The target is a MerR-family transcriptional regulator from Candidatus Dependentiae, or possibly one domain of it: MKRKKGYFSISAVAKMFSVHQQTIRLYEKEGLINPKRSSGNTRLFSEEDVDRLEEVIYLTHKLGINLAGVEMILKLQKQIKKMQTDMNALFKKLQKELSDESEMHKQIIKEAANKISEVKKRKKVALSPENVLKNLE

The starting design is a 63-residue minibinder: MSREREESRREILREIIEILERMEELIIELEEAFGDEFSDEFREALAALESMRDYYSRKLEEL

Co-folded model of the target and the binder:
């Protein structure tokens, strides 16, 4: 249950995902999540931390991927998102010469990045081969 | 003017091609990490990116 745009405690997050707090502490120790600390040294989980934790739990508990593999996946997903941003900037520089193709290619890259970032659920948006084939013609 | 503009376009196209190559490499690494679970999705993404890389490679050749 989403509370608000503030922060969640470790006990709230553990209950939310039905995991032990020590499991969440292990994920933090391995660098998979990085919640902020209050002045009293209490972990504060943002909505982004909760989304990241949900993905880590999915990869470990549903897909059986070990923590080293999860770390690798999360790092690669972050790199791909960075490349999407860089690519969009390059398309903007080309804007007037390839404008129609650039918009189609932005969508293709967005869908590829989303597939890789959203593997936590079975329902995935597949890339459309028709968009690629039309662009090749 | 036209030479400077043409060289700028070549540089941008080279950067696009390089990023596409790196994205393809990262997707291959992800496929290895996930195993067979998402192989079709990763192959579809690879095919789309490879087609885009070929497109921009041809555009670079036209300059």
């Amino acid at each position: 249950m989403k509370r608000k745009k503030g922060y969640f405690s470790i006990s709230a997050v553990a209950k939310m995902f039905s995991v032990h707090q020590q499991t969440i502490r292990l994920y933090e120790k391995e660098g998979l999540i990085n919640p902020k600390r209050s002045s009293g040294n209490t972990r504060l989980f943002s909505e982004e931390d909760v989304d990241r934790l949900e993905e880590v739990i999915y990869l470990t508990h549903k897909l059986g991927i070990n923590l080293a593999g999860v770390e690798m996946i999360l790092k690669l997903q972050k790199q791909i998102k960075k490349m999407q941003t860089d690519m969009n900037a390059l398309f903007k520089k080309l804007q007037k010469e390839l404008s129609d193709e650039s918009e189609m290619h932005k969508q293709i890259i967005k869908e590829a990045a989303n597939k890789i970032s959203e593997v936590k659920k079975r329902k995935k948006v597949a890339l459309s081969p028709e968009n690629v084939l039309k662009n090749l013609e | 003017m036209s030479r400077e503009r043409e060289e700028s376009r070549r540089e941008i196209l080279r950067e696009i091609i390089e990023i596409l190559e790196r994205m393809e490499e990262l997707i291959i690494e992800l496929e290895e990490a996930f195993g067979d679970e998402f192989s079709d999705e990763f192959r579809e993404a690879l095919a789309a990116l490879e087609s885009m890389r070929d497109y921009y490679s041809r555009k670079l050749e036209e300059l």

The site is a long, mostly helical surface on the target. A hydrophobic stripe runs from Leu59 and Ile73 through Met83 and Met87 to Leu94, while a neighboring stretch presents His105, Ile109 and Ile116. The binder lays two helices along it. Every structure and outcome here is a computational prediction, and none comes from an assay.

Mutations always refer to the binder. Each variant is built on and compared with the baseline, the best design so far.

Met23Trp ranks far lower than the starting design. The methionine, in the binder's first helix, rests against the target's Met83, and with tryptophan the complex cannot be modelled reliably. The rigid double ring may be hard to accommodate, though no contacts are available to confirm this.

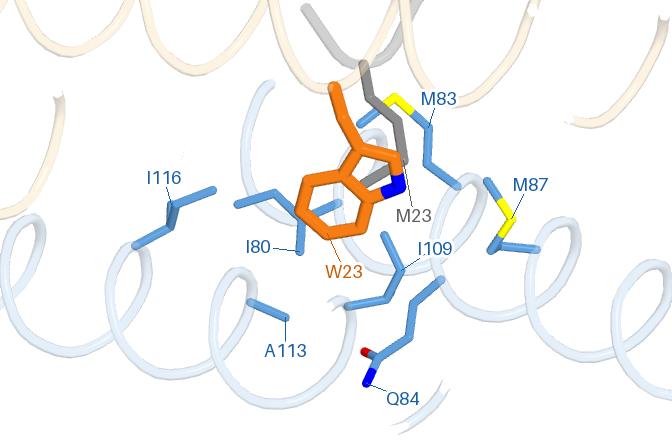
Met23Trp near the target's Ile80, Met83 and Ile109, with the old side chain gray, the new one orange and target residues blue. Here and below, any dashes link polar atoms that lie close in one sampled model; some don't hold up in repeat predictions, and the text doesn't count them.

Arg22Glu also ranks lower. Arg22 touches the same Met83 of the target, and the variant's placement is uncertain. Glutamate both shortens the side chain and reverses its charge, and either could be responsible.

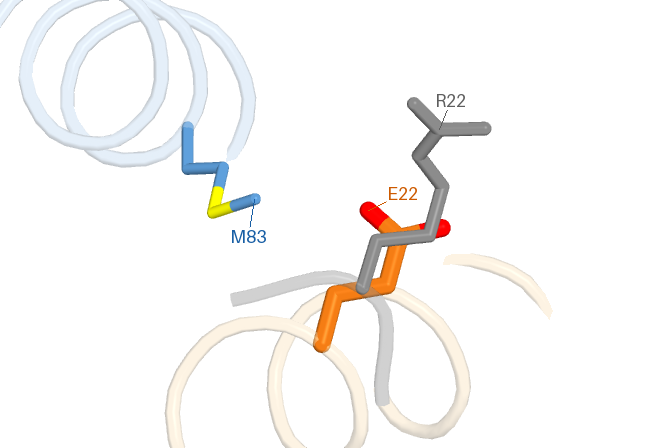
Arg22Glu beside the target's Met83.

Leu26Thr is predicted to bind more tightly and becomes the baseline. Leucine at this first-helix position meets the target's Leu76, Gln79, Ile80 and Met83, and threonine keeps all but Gln79. A smaller side chain may let the helices settle together more comfortably, with its methyl group still providing a nonpolar contact.

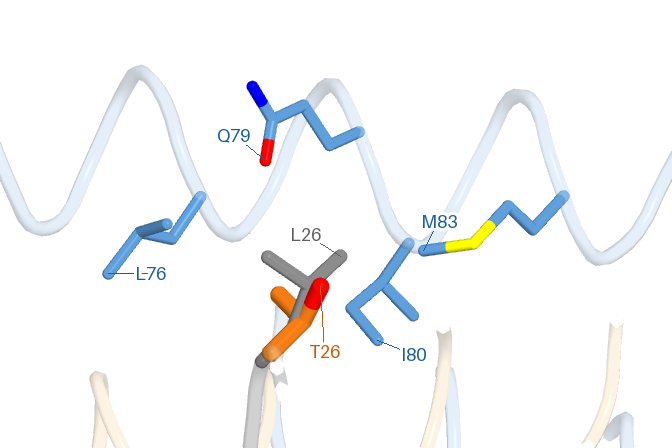
Leu26Thr among the target's Leu76, Gln79, Ile80 and Met83.

Met23Trp, now on the Thr26 baseline, underperforms by a wide margin. Methionine touches the target's Ile80 and Met83, while tryptophan also reaches Gln84, Ile109 and Ala113. Farther away, the binder's Glu37 loses the target's Leu63. The ring may shift the binder's seating, but in any case its broader reach does not make a better design here.

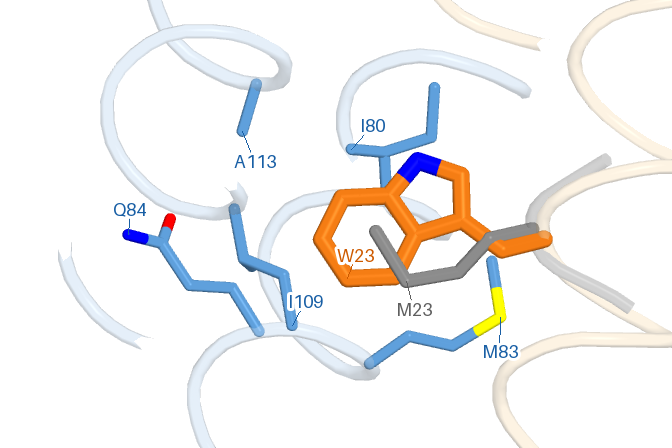
Met23Trp with the target's Ile80, Met83, Gln84, Ile109 and Ala113.

Phe42Val is computed to be unfavorable. The phenylalanine extends from the second helix onto the target's Ile116, which valine only grazes, and the binder's Ala33 also loses the target's Ile73. Valine is hydrophobic but apparently too short for this gap.

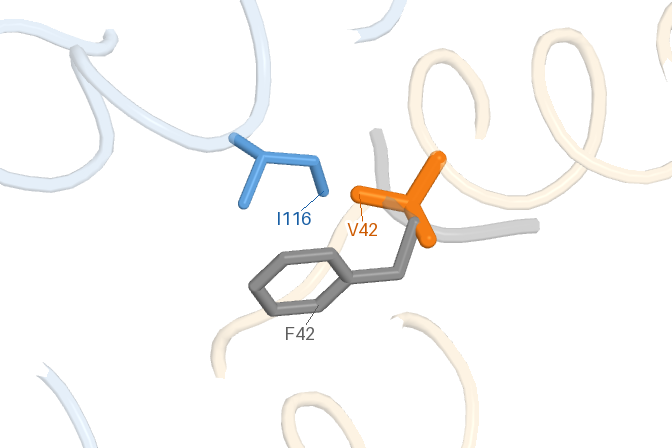
Phe42Val next to the target's Ile116.

Met52Asn is predicted to bind more weakly. From the second helix, methionine lies across the target's His105, Ile108 and Ile109. Asparagine retains just a faint contact with Ile108, and the binder's Tyr55 comes away from the target's Glu101. A short polar amide is probably a poor cover for this largely greasy patch.

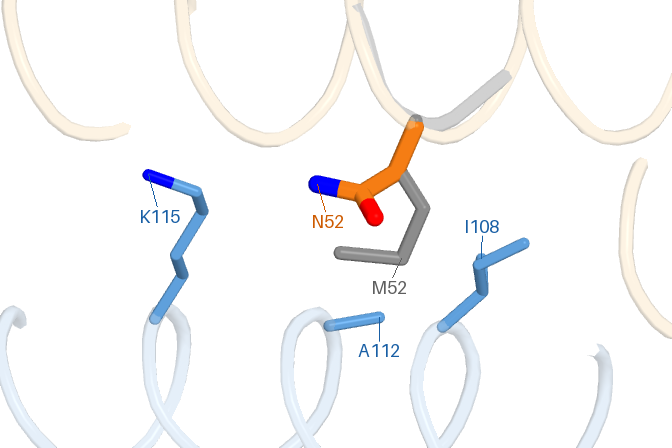
Met52Asn near the target's Ile108, Ala112 and Lys115, with the old binder laid onto the new pose.

Ile16Phe + Thr26Ala + Tyr56Asn ranks far worse. In the baseline, Ile16 sits against the target's Met87, Leu90 and Phe91, and Thr26 against Leu76, Ile80 and Met83. Tyr56 contacts the target's Phe91 and hydrogen-bonds to His105. The variant yields no dependable arrangement, and with all these sites altered together, no single mutation can take the blame.

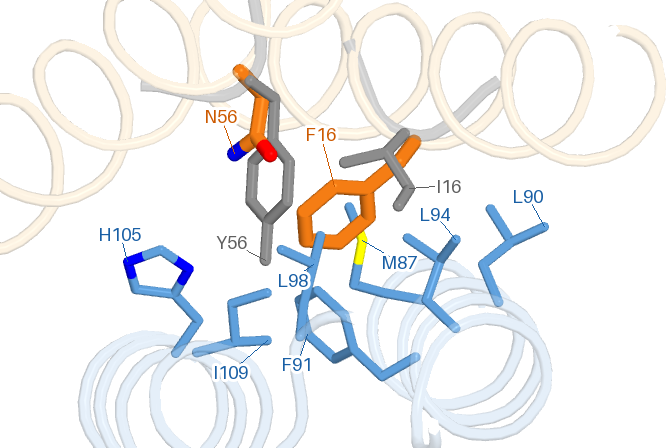
Ile16Phe and Tyr56Asn near the target's Met87, Phe91 and His105, with the variant laid onto the earlier design's pose.

Ala33Val ranks about level with the baseline and is not kept. Near the end of the first helix, alanine touches the target's Ile73. Valine adds Gly69, a contact that seems to be worth little.

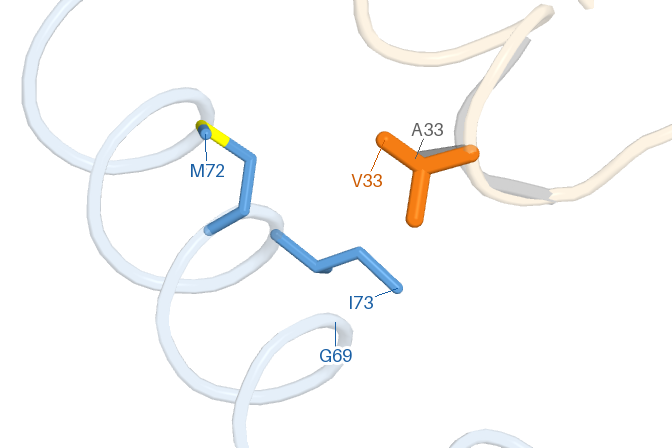
Ala33Val beside the target's Gly69, Met72 and Ile73.

Ile16Arg is computed to be strongly unfavorable. Isoleucine nestles among the target's Met87, Leu90 and Phe91, whereas the arginine variant cannot be placed with confidence. The likely cause is the cost of pushing a long, charged side chain into a nonpolar cluster.

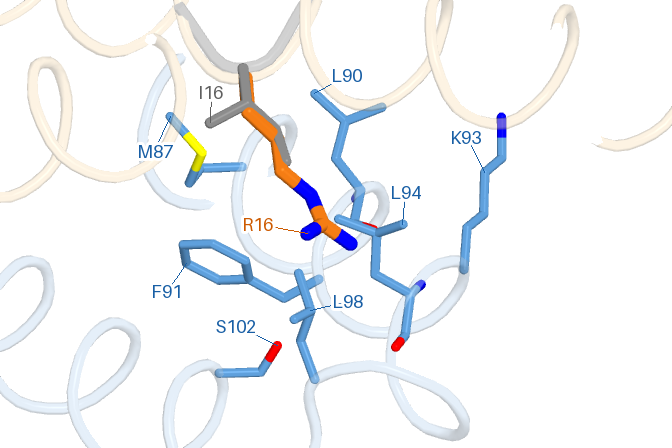
Ile16Arg near the target's Met87, Leu90 and Phe91, with the variant laid onto the earlier design's pose.

Ala33Leu outperforms the baseline in silico and is carried forward alongside Thr26. Leucine keeps alanine's contact with the target's Ile73 and extends to Met72. Valine did not reach that methionine, which suggests that this position rewards length as well as hydrophobicity.

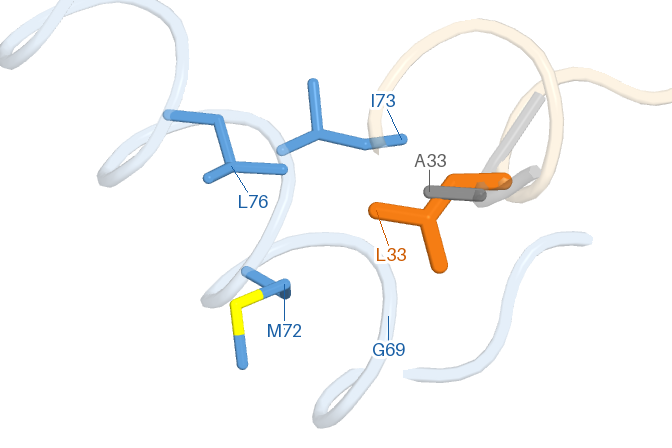
Ala33Leu with the target's Gly69, Met72, Ile73 and Leu76.

Arg5Lys + Arg9Val + Met23Trp ranks higher, and all three mutations join the baseline. Near the start of the first helix, Arg5 has no stable partner, while lysine brushes the target's Glu97. Valine gives up Arg9's salt bridge to Glu97 but still touches that residue and adds the target's Leu98. Tryptophan keeps methionine's contacts with the target's Ile80, Met83 and Ile109, gaining Gln84 and Ala113. Elsewhere, the binder's Tyr55 loses contact with the target's Glu101.

Met23Trp fared very badly as a lone mutation, yet its local contacts are the same as on the Thr26 baseline, so they do not explain the reversal. Its companions or the newly installed Leu33 may matter, and the credit belongs to the combination.

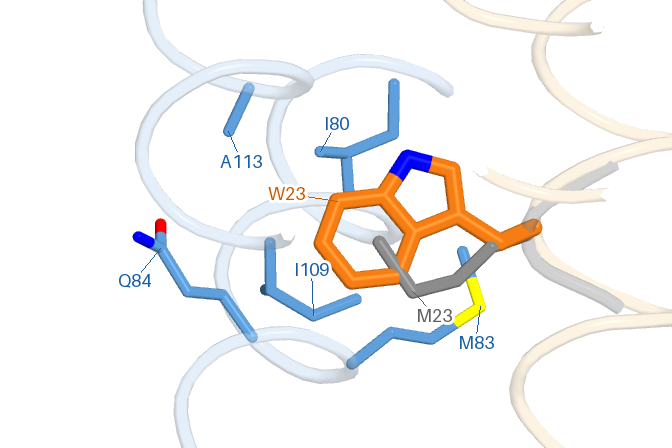
Met23Trp among the target's Ile80, Met83, Gln84, Ile109 and Ala113.

Phe38Pro underperforms. From the loop between the binder's helices, phenylalanine reaches the target's Val119 and Lys123, while proline holds no steady contact. The binder's Glu37 also loses the target's Leu63. New contacts from Leu30 to the target's Ile116, and from Ala45 to its Ala112 and Lys115, do not compensate. Both the missing ring and a stiffer loop could contribute.

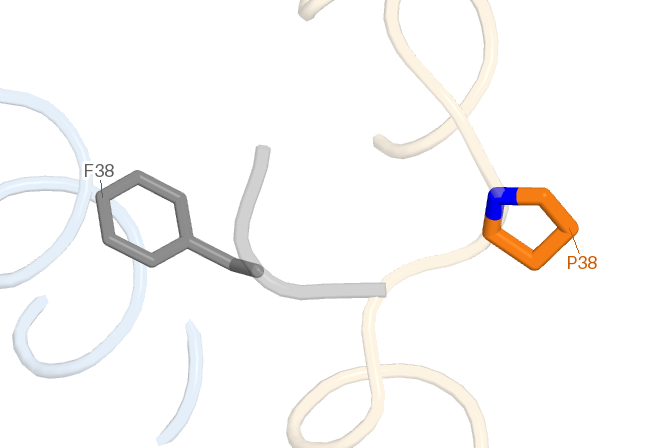
Phe38Pro with the old binder laid onto the new pose and no target residue close enough to be drawn.

Ile19Leu leaves the ranking essentially unchanged, so isoleucine stays. Both side chains meet the target's Met83, Asp86 and Met87 from the first helix, and the site seems indifferent to where the chain branches.

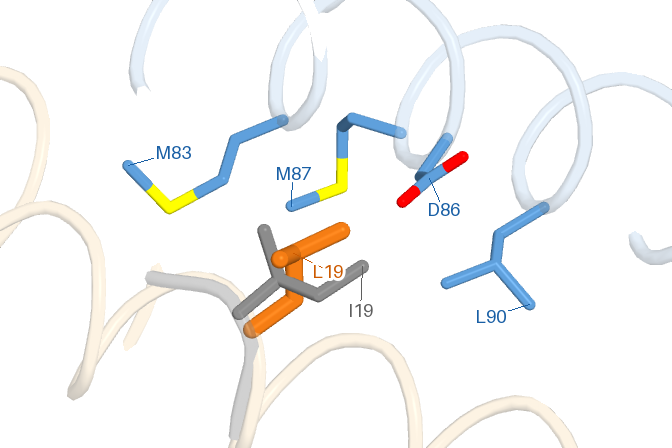
Ile19Leu beside the target's Met83, Asp86, Met87 and Leu90.

Leu33Arg is predicted to bind much more weakly. Leucine covers the target's Met72 and Ile73, and with arginine no trustworthy complex emerges. Arginine has ample length, but its charged tip probably suits this nonpolar patch less well than alanine, valine or leucine.

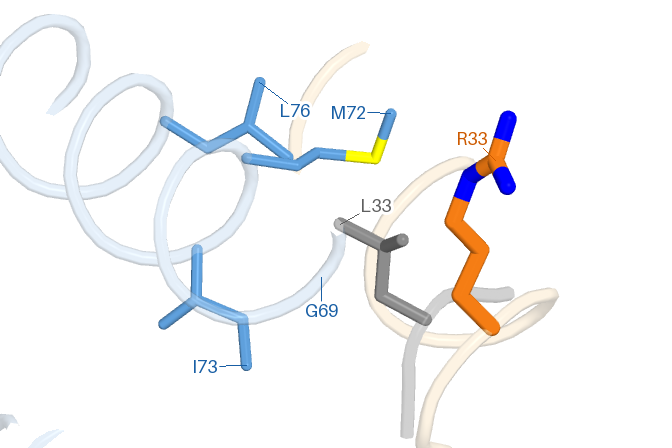
Leu33Arg near the target's Gly69, Met72, Ile73 and Leu76.

Glu29Gln ranks about the same and is set aside. Either residue touches the target's Leu76 from the first helix, so the charge appears to matter little. A distant salt bridge forms between the binder's Lys5 and the target's Glu97 without improving the outcome.

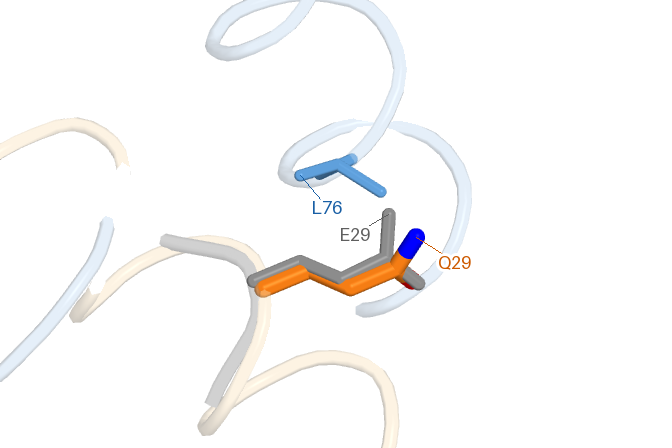
Glu29Gln next to the target's Leu76.

Leu30His + Phe38Trp + Glu44Ser falls far lower in the ranking. Beforehand, Leu30 lies against the target's Ile73 and Leu76, Phe38 meets Val119 and Lys123, and Glu44 forms a salt bridge with Lys115. Afterward, the binder's position is unresolved. Added polarity at 30, extra bulk at 38 and lost charge at 44 are all plausible causes that cannot be separated here.

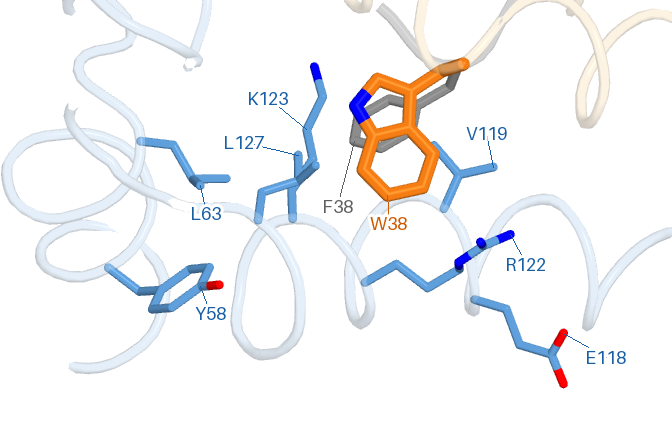
Phe38Trp near the target's Leu63, Val119 and Lys123.

Tyr55Asp is computed to be roughly neutral and is not adopted. In the current baseline, this second-helix tyrosine hydrogen-bonds to the target's Glu101 and leans on His105. Aspartate loses the bond and only skims the histidine, suggesting that these interactions contribute little overall.

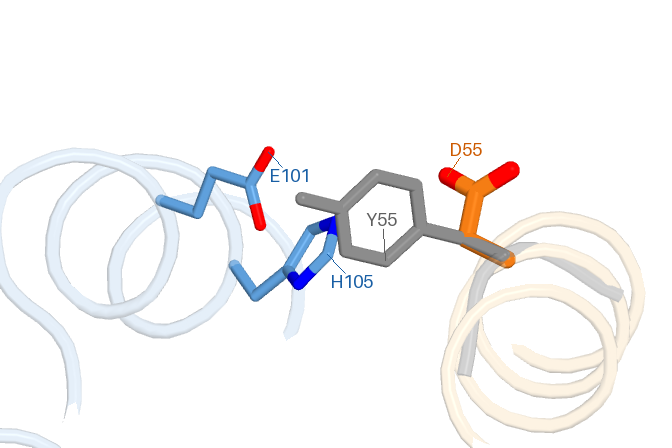
Tyr55Asp beside the target's Glu101 and His105.

The best design carries Arg5Lys + Arg9Val + Met23Trp + Leu26Thr + Ala33Leu. It ranks far better than the start, and its interface is predicted with confidence.

Its sequence is: MSREKEESVREILREIIEILERWEETIIELEELFGDEFSDEFREALAALESMRDYYSRKLEEL

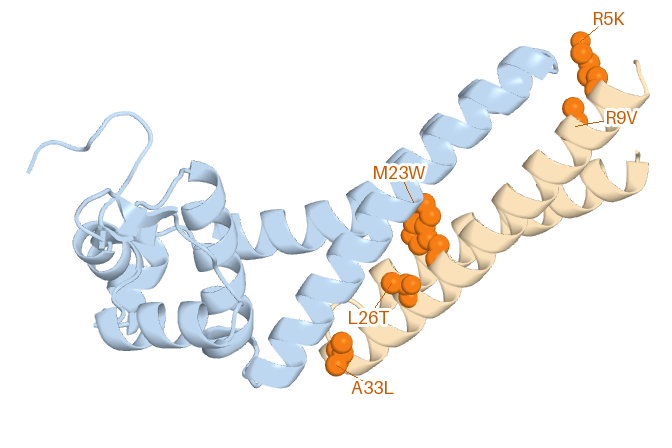
The final complex, with the target pale blue, the binder pale orange and side chains that differ from the start as orange spheres.

For this target, the predictions favor a largely hydrophobic binder face with carefully sized side chains. The first helix does well with isoleucine at 16 against the target's Met87, Leu90 and Phe91, isoleucine or leucine at 19, a compact threonine at 26, and leucine at 33 reaching the target's Met72 and Ile73. The loop and second helix call for large nonpolar groups: Phe38 on the target's Val119, Phe42 on its Ile116, and Met52 across its Ile108 and Ile109. The binder's Ile12, Leu30, Phe34 and Tyr56, and its salt bridges from Glu44 and Lys59, also line the modelled interface, but none was tested alone.

The predictions disfavor arginine at 16 or 33, glutamate in place of Arg22, and the smaller replacements tried at 38, 42 and 52, while positions 29 and 55 look more forgiving. Tryptophan at 23 depends on context: it is computed to be strongly unfavorable as a single mutation, and is supported only in a design that also has Lys5, Val9, Thr26 and Leu33.